Minibinder against a possible EndoVII endonuclease from a Firehammervirus: reading the interface one variant at a time

Target, a possible EndoVII packaging and recombination endonuclease (this may be one domain of it): MQDLKPRELKTYEIEELIVLNTKTAKELRDSMVESNPICPLCGSKIFNPVLDHKHSKKQENLGVQGAGLVRNVICSTCNIFLGKMENNYKRYRIQNLSDFLRNAANYLETDTTPYVYPSEAKKLKEIFPKSLYNKLIKAIHLETKKDINYIKKKIKHTKYLSQKTKDLLISYGLYS
Starting binder, a 64-residue minibinder: MSRRFSSSELRRLRRIRARALRYFNSPDGDDDDVTEEERDDFIILYIMLAFVGPALRRALRRSR

The binder sat on a mostly helical face of the target. An apolar strip there, made of Leu132, Leu136, Ala139, Ile140, Leu168, Leu169 and Tyr172, is edged by charge: Lys135, Lys153, Lys154 and Lys164 on one hand, Glu143 on the other. In the starting model, binder helix 2 covered much of the strip, while helix 1 and the loop after it reached Tyr150, Lys153 and Lys154. Every effect below rests on how a structure prediction model scored the interface, and the structures are computed too; nothing was measured. Each variant was compared with the parent sequence, meaning the best design so far.

The first variant was p.Pro27Val/p.Leu49Val/p.Phe51His. Pro27, in a loop, made only slight contact with target Lys154. On helix 2, Leu49 lay against target Glu143, and Phe51 against target Leu132, Lys135 and Leu174. Predicted binding was essentially unchanged, and the parent sequence stayed as it was. His51 kept only Leu174, Val49 lost its steady contact, and binder Arg57 lost its salt bridge with Glu143, while binder Leu21 gained contact with Glu143. The contacts don't show why these losses cost so little.

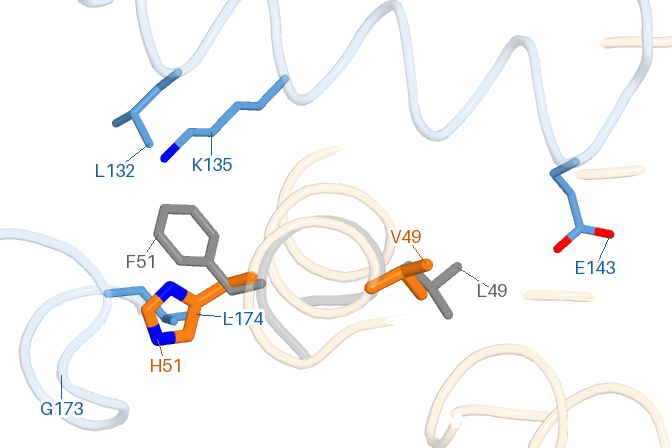
p.Leu49Val and p.Phe51His near target Lys135, Glu143 and Leu174, with the old side chains gray, the new ones orange and the target's residues blue. Throughout, dashed lines are the polar contacts of just the one model drawn; only those that persist from model to model count as bonds in the text.

Next came p.Ile44Val/p.Ile47Lys/p.Phe51Arg, all on helix 2. Ile44 touched target Thr165 and Leu168, Ile47 sat among target Leu132, Leu136 and Leu169, and Phe51 was as described above. The combination was computed to be very unfavorable, so none of it was kept. The model no longer placed the binder with confidence, so no new contacts can be read. A likely factor is the charge of Lys47, set against a cluster of leucines.

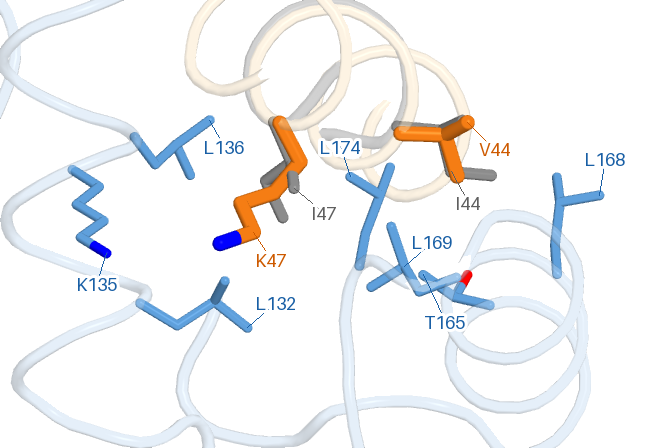
p.Ile44Val and p.Ile47Lys near target Leu132, Leu136, Leu168 and Leu169.

The variant p.Tyr46Leu/p.Ala50Ser changed two more helix 2 positions. Tyr46 lay across target Leu136, Ala139, Ile140 and Glu143, and Ala50 rested on target Lys135. Predicted affinity fell sharply, and the parent sequence was retained. Again the pose was too uncertain to read. Losing the aromatic ring at 46 may be the larger part of it, though the pair was not separated.

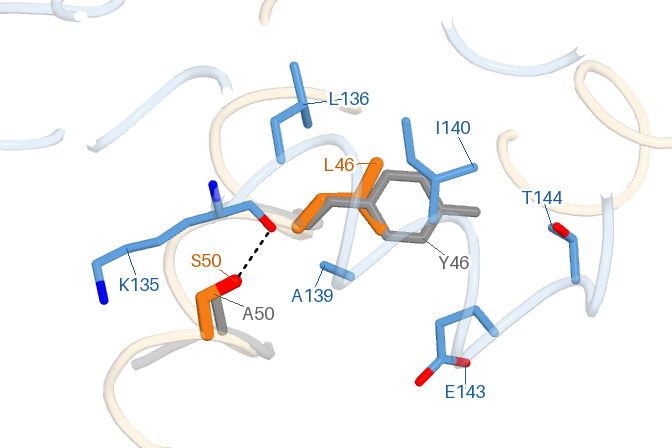
p.Tyr46Leu and p.Ala50Ser near target Lys135, Leu136, Ala139, Ile140 and Glu143.

In p.Phe24Gln/p.Arg57Leu, the first mutation was on helix 1, where Phe24 packed against target Ile140, Thr144, Lys154 and Ile155 and its backbone hydrogen-bonded to Tyr150. The second was on helix 3, where Arg57 formed a salt bridge with target Glu143. Predicted binding was far weaker, and the parent sequence did not change. With no reliable pose, the cause is open; a polar amide replacing an apolar ring and the loss of a charge pair are both plausible.

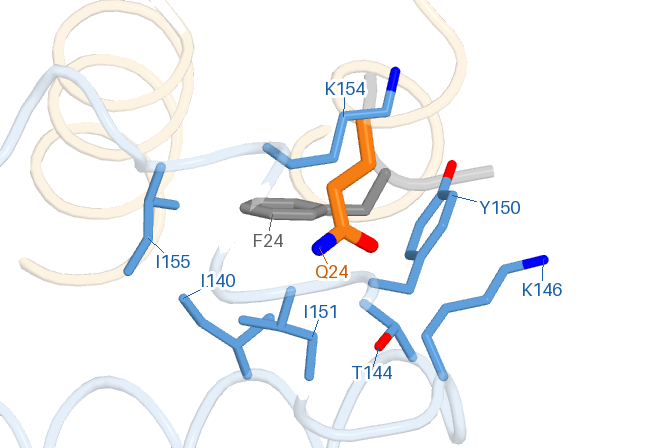
p.Phe24Gln laid onto the earlier design's pose, near target Ile140, Thr144, Tyr150, Lys154 and Ile155.

The variant p.Tyr23Gly/p.Ile44Ser/p.Tyr46Trp touched both helices. Tyr23, on helix 1, held target Lys154 by packing, by a hydrogen bond from its own backbone, and by one from its side chain to the lysine's backbone. Ile44 and Tyr46 had the contacts already given. This too was computed to be very unfavorable and was dropped, with no dependable pose. Glycine has no side chain to hold Lys154, which probably hurt, but the other two mutations can't be excluded.

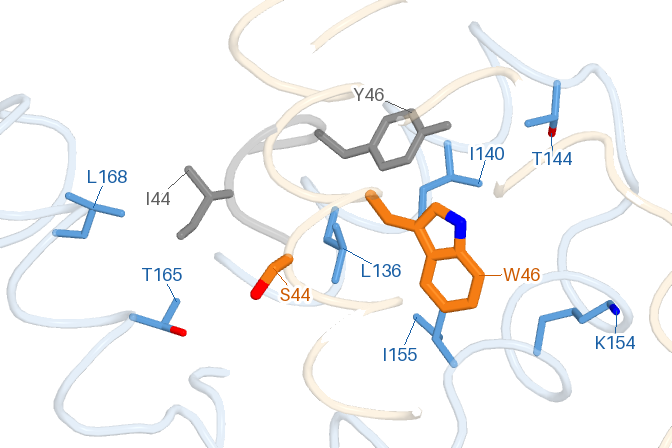
p.Ile44Ser and p.Tyr46Trp laid onto the earlier design's pose, near target Leu136, Ile140, Thr165 and Leu168.

Then p.Glu9Met/p.Phe24Lys/p.Ile44Val was modelled. Glu9, on helix 1, only grazed target Tyr172; Phe24 and Ile44 were unchanged from before. Predicted affinity dropped by a large margin, leaving the parent sequence in place. The binder's placement was again uncertain. A lysine at 24 would bring positive charge toward target Lys154, a probable penalty.

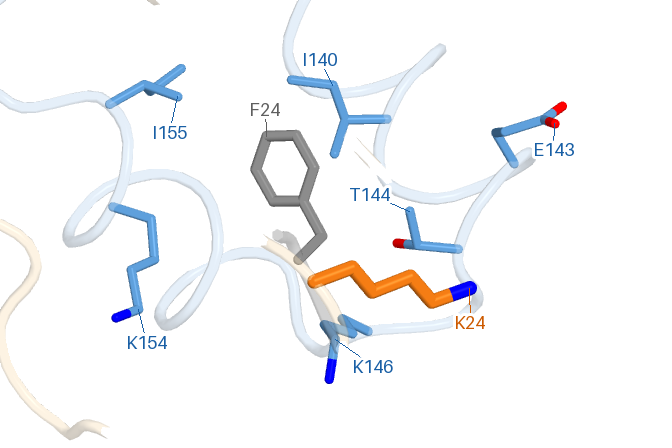
p.Phe24Lys near target Ile140, Thr144, Lys154 and Ile155.

With p.Asp31Met/p.Tyr46Arg, the loop residue Asp31 gave up a salt bridge with target Lys154, and Tyr46 was replaced where it covered Leu136, Ala139, Ile140 and Glu143. Predicted binding became much weaker, and the variant was not carried forward. No trustworthy pose came out. Methionine cannot pair with a lysine's charge, and arginine is a poor match for an apolar surface; either could be responsible.

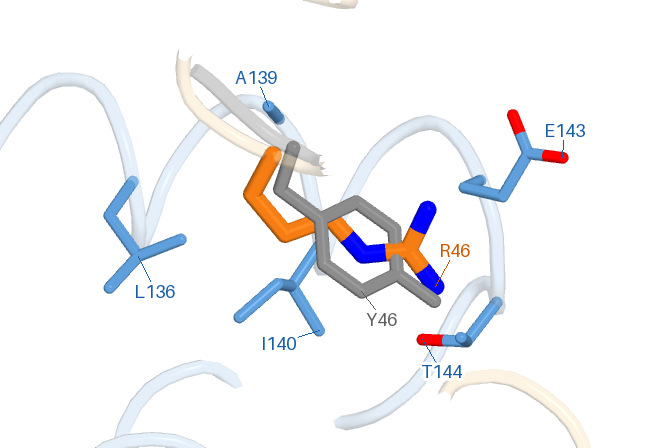
p.Tyr46Arg near target Leu136, Ala139, Ile140 and Glu143.

The variant p.Leu21Val/p.Phe24Tyr/p.Phe51Gln was milder chemically. Leu21, on helix 1, had slight contact with target Glu143 and Thr144; Phe24 and Phe51 were still the original residues. Predicted affinity fell, plainly but less drastically, so the parent sequence stood. Tyr24 kept its backbone bond to Tyr150 but lost Thr144. Gln51 bonded to the backbone of Leu174 and gave up Leu132 and Lys135, while Val21 packed against Glu143. The hydroxyl that tyrosine adds beside apolar target residues may have been unwelcome.

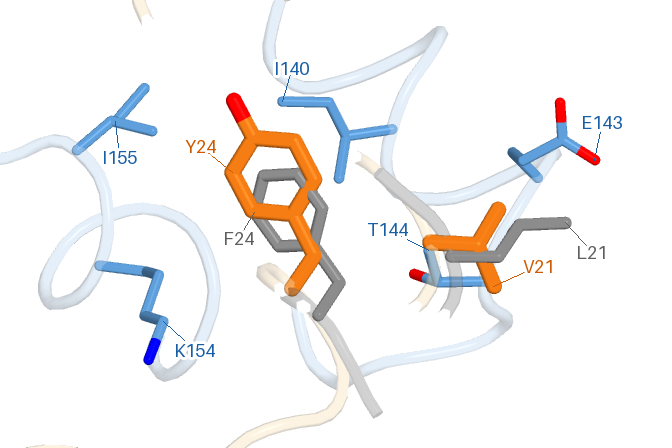
p.Leu21Val and p.Phe24Tyr near target Ile140, Glu143, Thr144, Lys154 and Ile155.

In p.Tyr46Phe/p.Met48Leu, both mutations were on helix 2. Tyr46 covered Leu136, Ala139, Ile140 and Glu143 of the target, and Met48 rested on target Tyr172 and Leu174. The pair was computed to be favorable, and both mutations entered the parent sequence. Phe46 and Leu48 kept the same target partners as the residues they replaced, and Arg57 now also packed against Glu143. Contacts this similar don't really explain the gain.

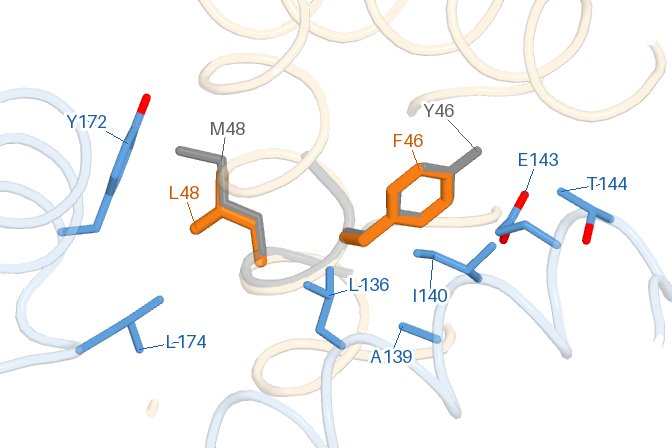
p.Tyr46Phe and p.Met48Leu near target Leu136, Ala139, Ile140, Glu143, Tyr172 and Leu174.

From there, p.Arg39Tyr/p.Phe46Tyr/p.Ile47Leu restored the tyrosine at 46 and changed two neighbors on helix 2. Arg39 had packed against target His157, Phe46 had the contacts just listed, and Ile47 touched Leu132, Leu136 and Leu169. Predicted binding hardly moved, and the parent sequence kept Phe46. Tyr46 and Leu47 held the same partners as before, while Tyr39 switched to Ile155 and Thr158. Binder Asp41 gained a salt bridge with target Lys164, but Asp40 lost its hydrogen bond to Thr165, so gains and losses may have offset each other.

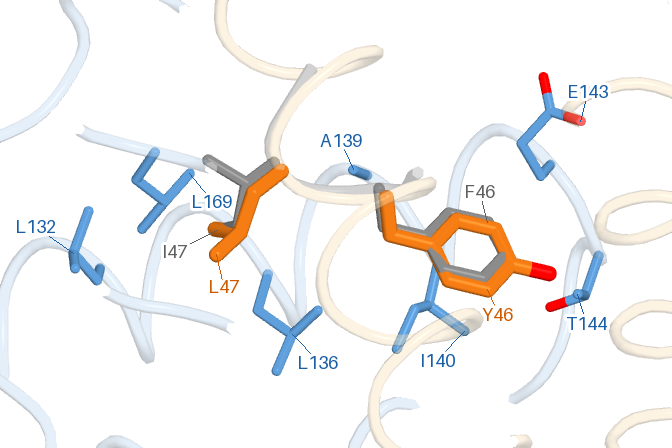
p.Phe46Tyr and p.Ile47Leu near target Leu132, Leu136, Ala139, Ile140, Glu143 and Leu169.

The variant p.Met1Ser/p.Asp40Glu/p.Val52Phe combined a terminal change with two on helix 2. Met1 lay against target Leu174, Asp40 hydrogen-bonded to target Ser162 and Thr165, and Val52 had no steady contact. Predicted affinity rose, and all three mutations were carried forward. Ser1 let go of Leu174, Glu40 kept its bonds and added packing on Lys164, and Phe52 reached Tyr172 and Leu174. Binder Arg61 also gained a salt bridge with Glu143. New apolar contact from Phe52 is a reasonable explanation, but the three were never separated.

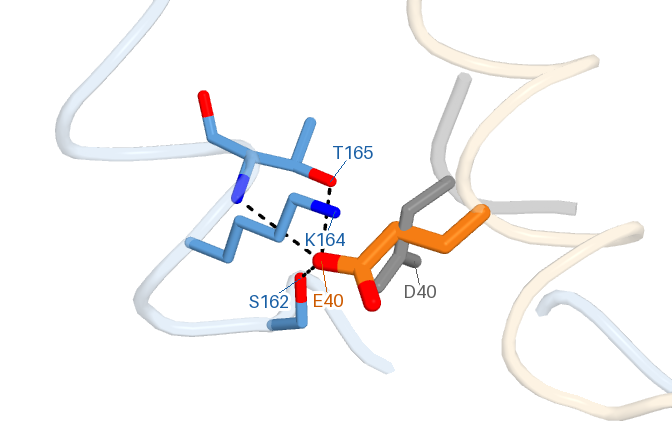
p.Asp40Glu near target Ser162, Lys164 and Thr165.

Next, p.Phe24Ile/p.Phe46Leu replaced two aromatic residues with aliphatic ones. Phe24 still packed against Ile140, Thr144, Lys154 and Ile155, and Phe46 against Leu136, Ala139, Ile140 and Glu143. Predicted binding was far weaker, and the parent sequence was left alone. This time the contacts were readable: Ile24 lost Ile155, Leu46 lost Ala139 and Glu143, and Ile47 and Ala50 each lost a partner nearby. The smaller side chains probably covered less of the target.

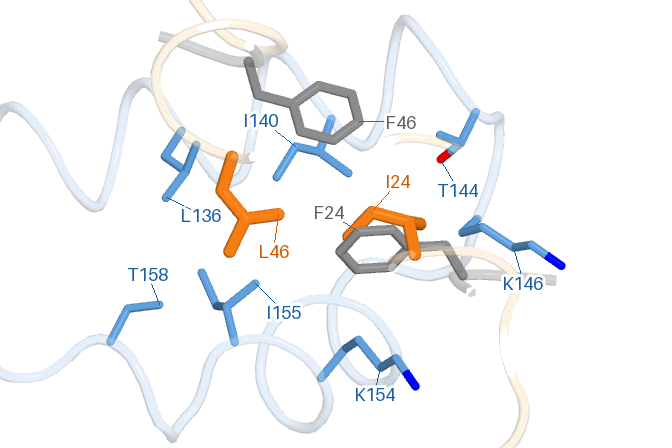
p.Phe24Ile and p.Phe46Leu near target Leu136, Ile140, Thr144, Lys154 and Ile155.

In p.Glu40Thr/p.Ala50Asp, Glu40 had been bonded to Ser162 and Thr165 and packed against Lys164, while Ala50 merely rested on Lys135. The result was computed to be favorable, so both mutations joined the parent sequence. Thr40 kept a hydrogen bond to Thr165 and contact with Lys164 but gave up Ser162. Asp50 formed a salt bridge with Lys135, and this pairing of opposite charges is the likeliest source of the improvement, though threonine may have contributed.

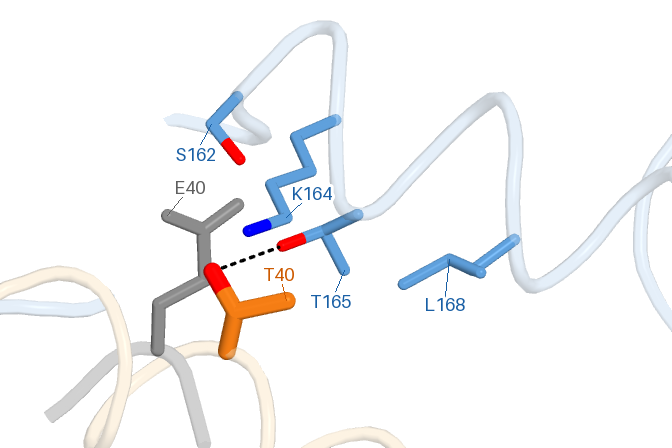
p.Glu40Thr near target Ser162, Lys164, Thr165 and Leu168.

The variant p.Phe24Trp/p.Ile43Thr put a larger ring on helix 1 and a smaller, more polar residue on helix 2. Phe24's contacts were as before; Ile43 touched target Phe128, Thr158 and Thr165. Predicted affinity fell, and neither mutation was kept. Trp24 touched more target residues, including Ile151, but its backbone bond to Tyr150 was gone, as was the one from Ser26. Thr43 lost both threonines. Tryptophan's bulk may have disturbed the local fit.

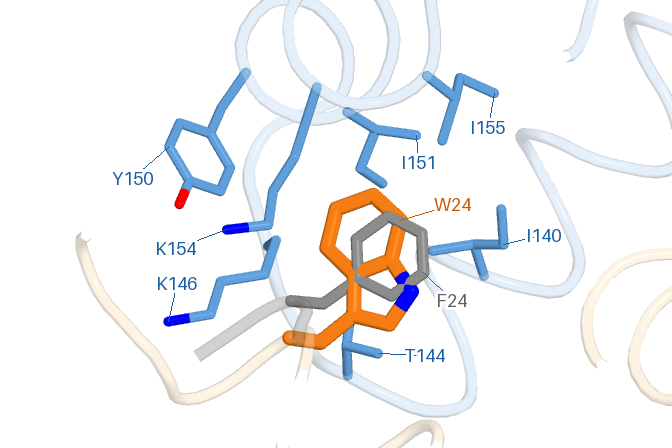
p.Phe24Trp near target Ile140, Thr144, Tyr150, Ile151, Lys154 and Ile155.

With p.Asp28Pro/p.Leu49Arg, the loop residue Asp28 gave up a salt bridge with target Lys153, and Leu49 was replaced where it lay against Glu143. The variant was computed to be very unfavorable, and the parent sequence was unchanged. Pro28 still touched Lys153, along with Tyr150 and Lys154, and Arg49 did form a salt bridge with Glu143. That new bridge evidently did not compensate in the prediction; the lost charge at 28 is one possible reason.

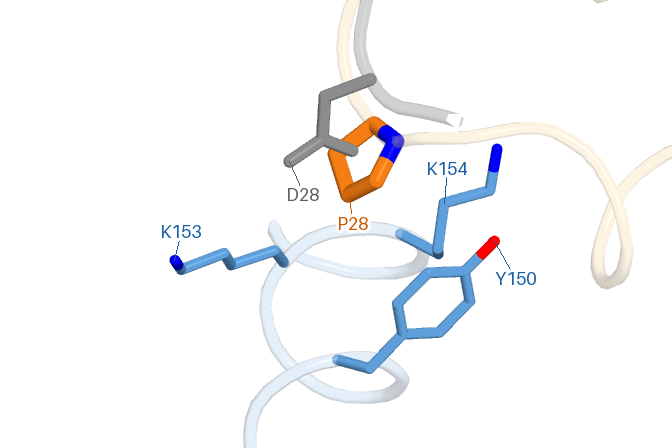
p.Asp28Pro near target Tyr150, Lys153 and Lys154.

The variant p.Ile44Asn/p.Leu49Arg paired the same arginine with a polar residue at 44, where Ile44 now packed against target Leu168, Leu169 and Tyr172. Predicted binding was again far weaker, and nothing was carried forward. Asn44 hydrogen-bonded to Thr165 but lost Leu169 and Tyr172, and Arg49 again bridged to Glu143. Thr40 lost Thr165. An amide is probably a poor substitute for isoleucine against this apolar patch.

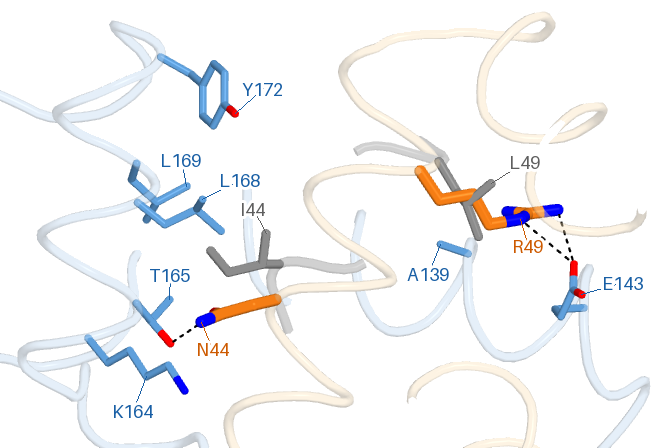
p.Ile44Asn and p.Leu49Arg near target Glu143, Thr165, Leu168, Leu169 and Tyr172.

In p.Phe24Gln/p.Asp28Glu, Phe24 was replaced along with Asp28, which packed against and formed a salt bridge with Lys153. Predicted affinity collapsed, and the parent sequence stayed put. Gln24 kept only slight contact with Thr144 and Lys154, Glu28 had no steady partner despite its negative charge, and Arg17 lost its salt bridge with Glu143. The loss of apolar contact at 24 is a likely contributor.

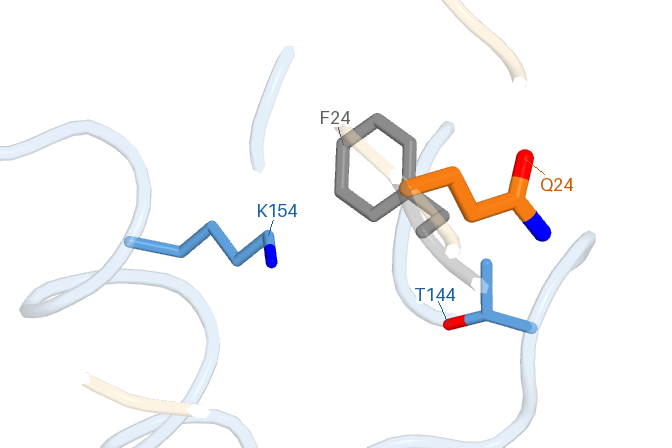
p.Phe24Gln near target Thr144 and Lys154, with the old binder laid onto the new pose.

Then came p.Ser2Ile/p.Ile47Leu. Ser2, near the start of the chain, had no steady contact, and Ile47 touched target Leu132, Lys135, Leu136 and Leu169. Predicted binding was about level, and the parent sequence was not updated. Ile2 found no steady partner either, and Leu47 lost only Leu132. Asp50's salt bridge with Lys135 disappeared from the model. Leucine and isoleucine are similar in size and polarity, which fits the small effect.

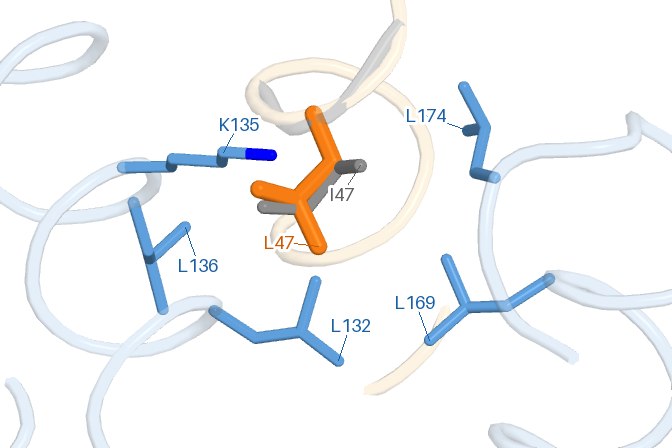
p.Ile47Leu near target Leu132, Lys135, Leu136, Leu169 and Leu174.

The variant p.Phe24Ile/p.Phe51Ala trimmed two aromatic residues. Phe24 had its usual contacts, and Phe51 now touched only Leu174. Predicted binding was much the same, so the parent sequence remained. Ile24 kept Ile140, Thr144 and the backbone bond to Tyr150 but lost Lys154 and Ile155; Ala51 still reached Leu174. Asp50's salt bridge was again missing. Both replacements are apolar, which may be why the prediction tolerated them.

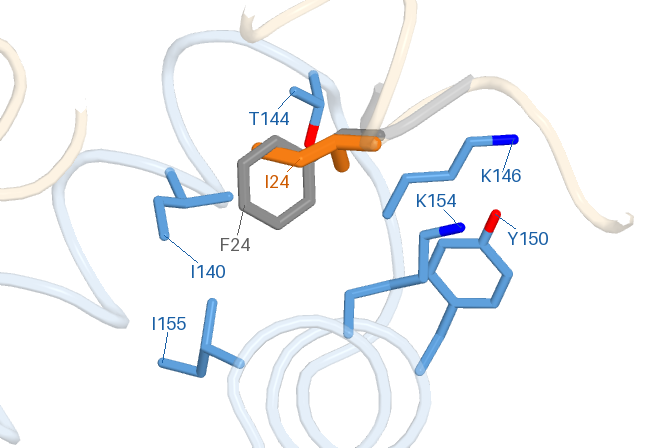
p.Phe24Ile near target Ile140, Thr144, Tyr150, Lys154 and Ile155.

The overall best was therefore the sequence that came out of p.Glu40Thr/p.Ala50Asp. Against the starting binder it carried p.Met1Ser/p.Asp40Thr/p.Tyr46Phe/p.Met48Leu/p.Ala50Asp/p.Val52Phe, and its predicted binding was far stronger.

Final binder: SSRRFSSSELRRLRRIRARALRYFNSPDGDDDDVTEEERTDFIILFILLDFFGPALRRALRRSR

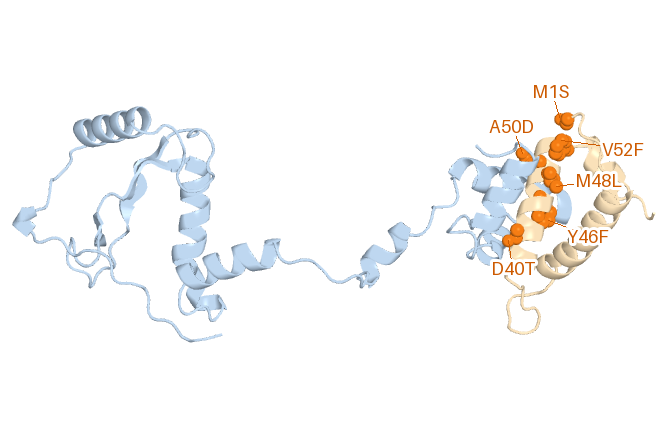
The whole final complex, with the target pale blue, the binder pale orange and the side chains that differ from the start shown as orange spheres.

What this target wants, as far as the predictions go, is an apolar helix 2 with charges placed at its edges. Position 46 favored an aromatic ring of moderate size over Leu136, Ala139 and Ile140: phenylalanine and tyrosine both served, while variants with leucine, tryptophan or arginine there did badly, always alongside other mutations. Position 47 accepted isoleucine or leucine, and the one variant with lysine failed. At 44, isoleucine is the safe choice, since every variant that replaced it was much weaker, though never with that change alone.

Position 24 favored an apolar side chain. Glutamine and lysine appeared only in much weaker variants, and tyrosine and tryptophan in weaker ones. Isoleucine was tolerated beside p.Phe51Ala but not beside p.Phe46Leu, which points suspicion at 46 without proving it. Position 51 looked forgiving, as histidine and alanine there cost little.

For the edges, the predictions favored acids facing the target's lysines, with Asp50 near Lys135 and Asp28 near Lys153, and arginines at 17, 57 and 61 facing Glu143. An arginine at 49 also reached Glu143, yet both variants carrying it were much weaker, so an added salt bridge is no guarantee. Threonine at 40, beside Lys164 and Thr165, and phenylalanine at 52, beside Tyr172 and Leu174, came in with improved variants, but their individual shares are unknown. The main things to avoid are polar or charged residues facing the leucine-rich strip, and giving up apolar contact there to gain a single polar one.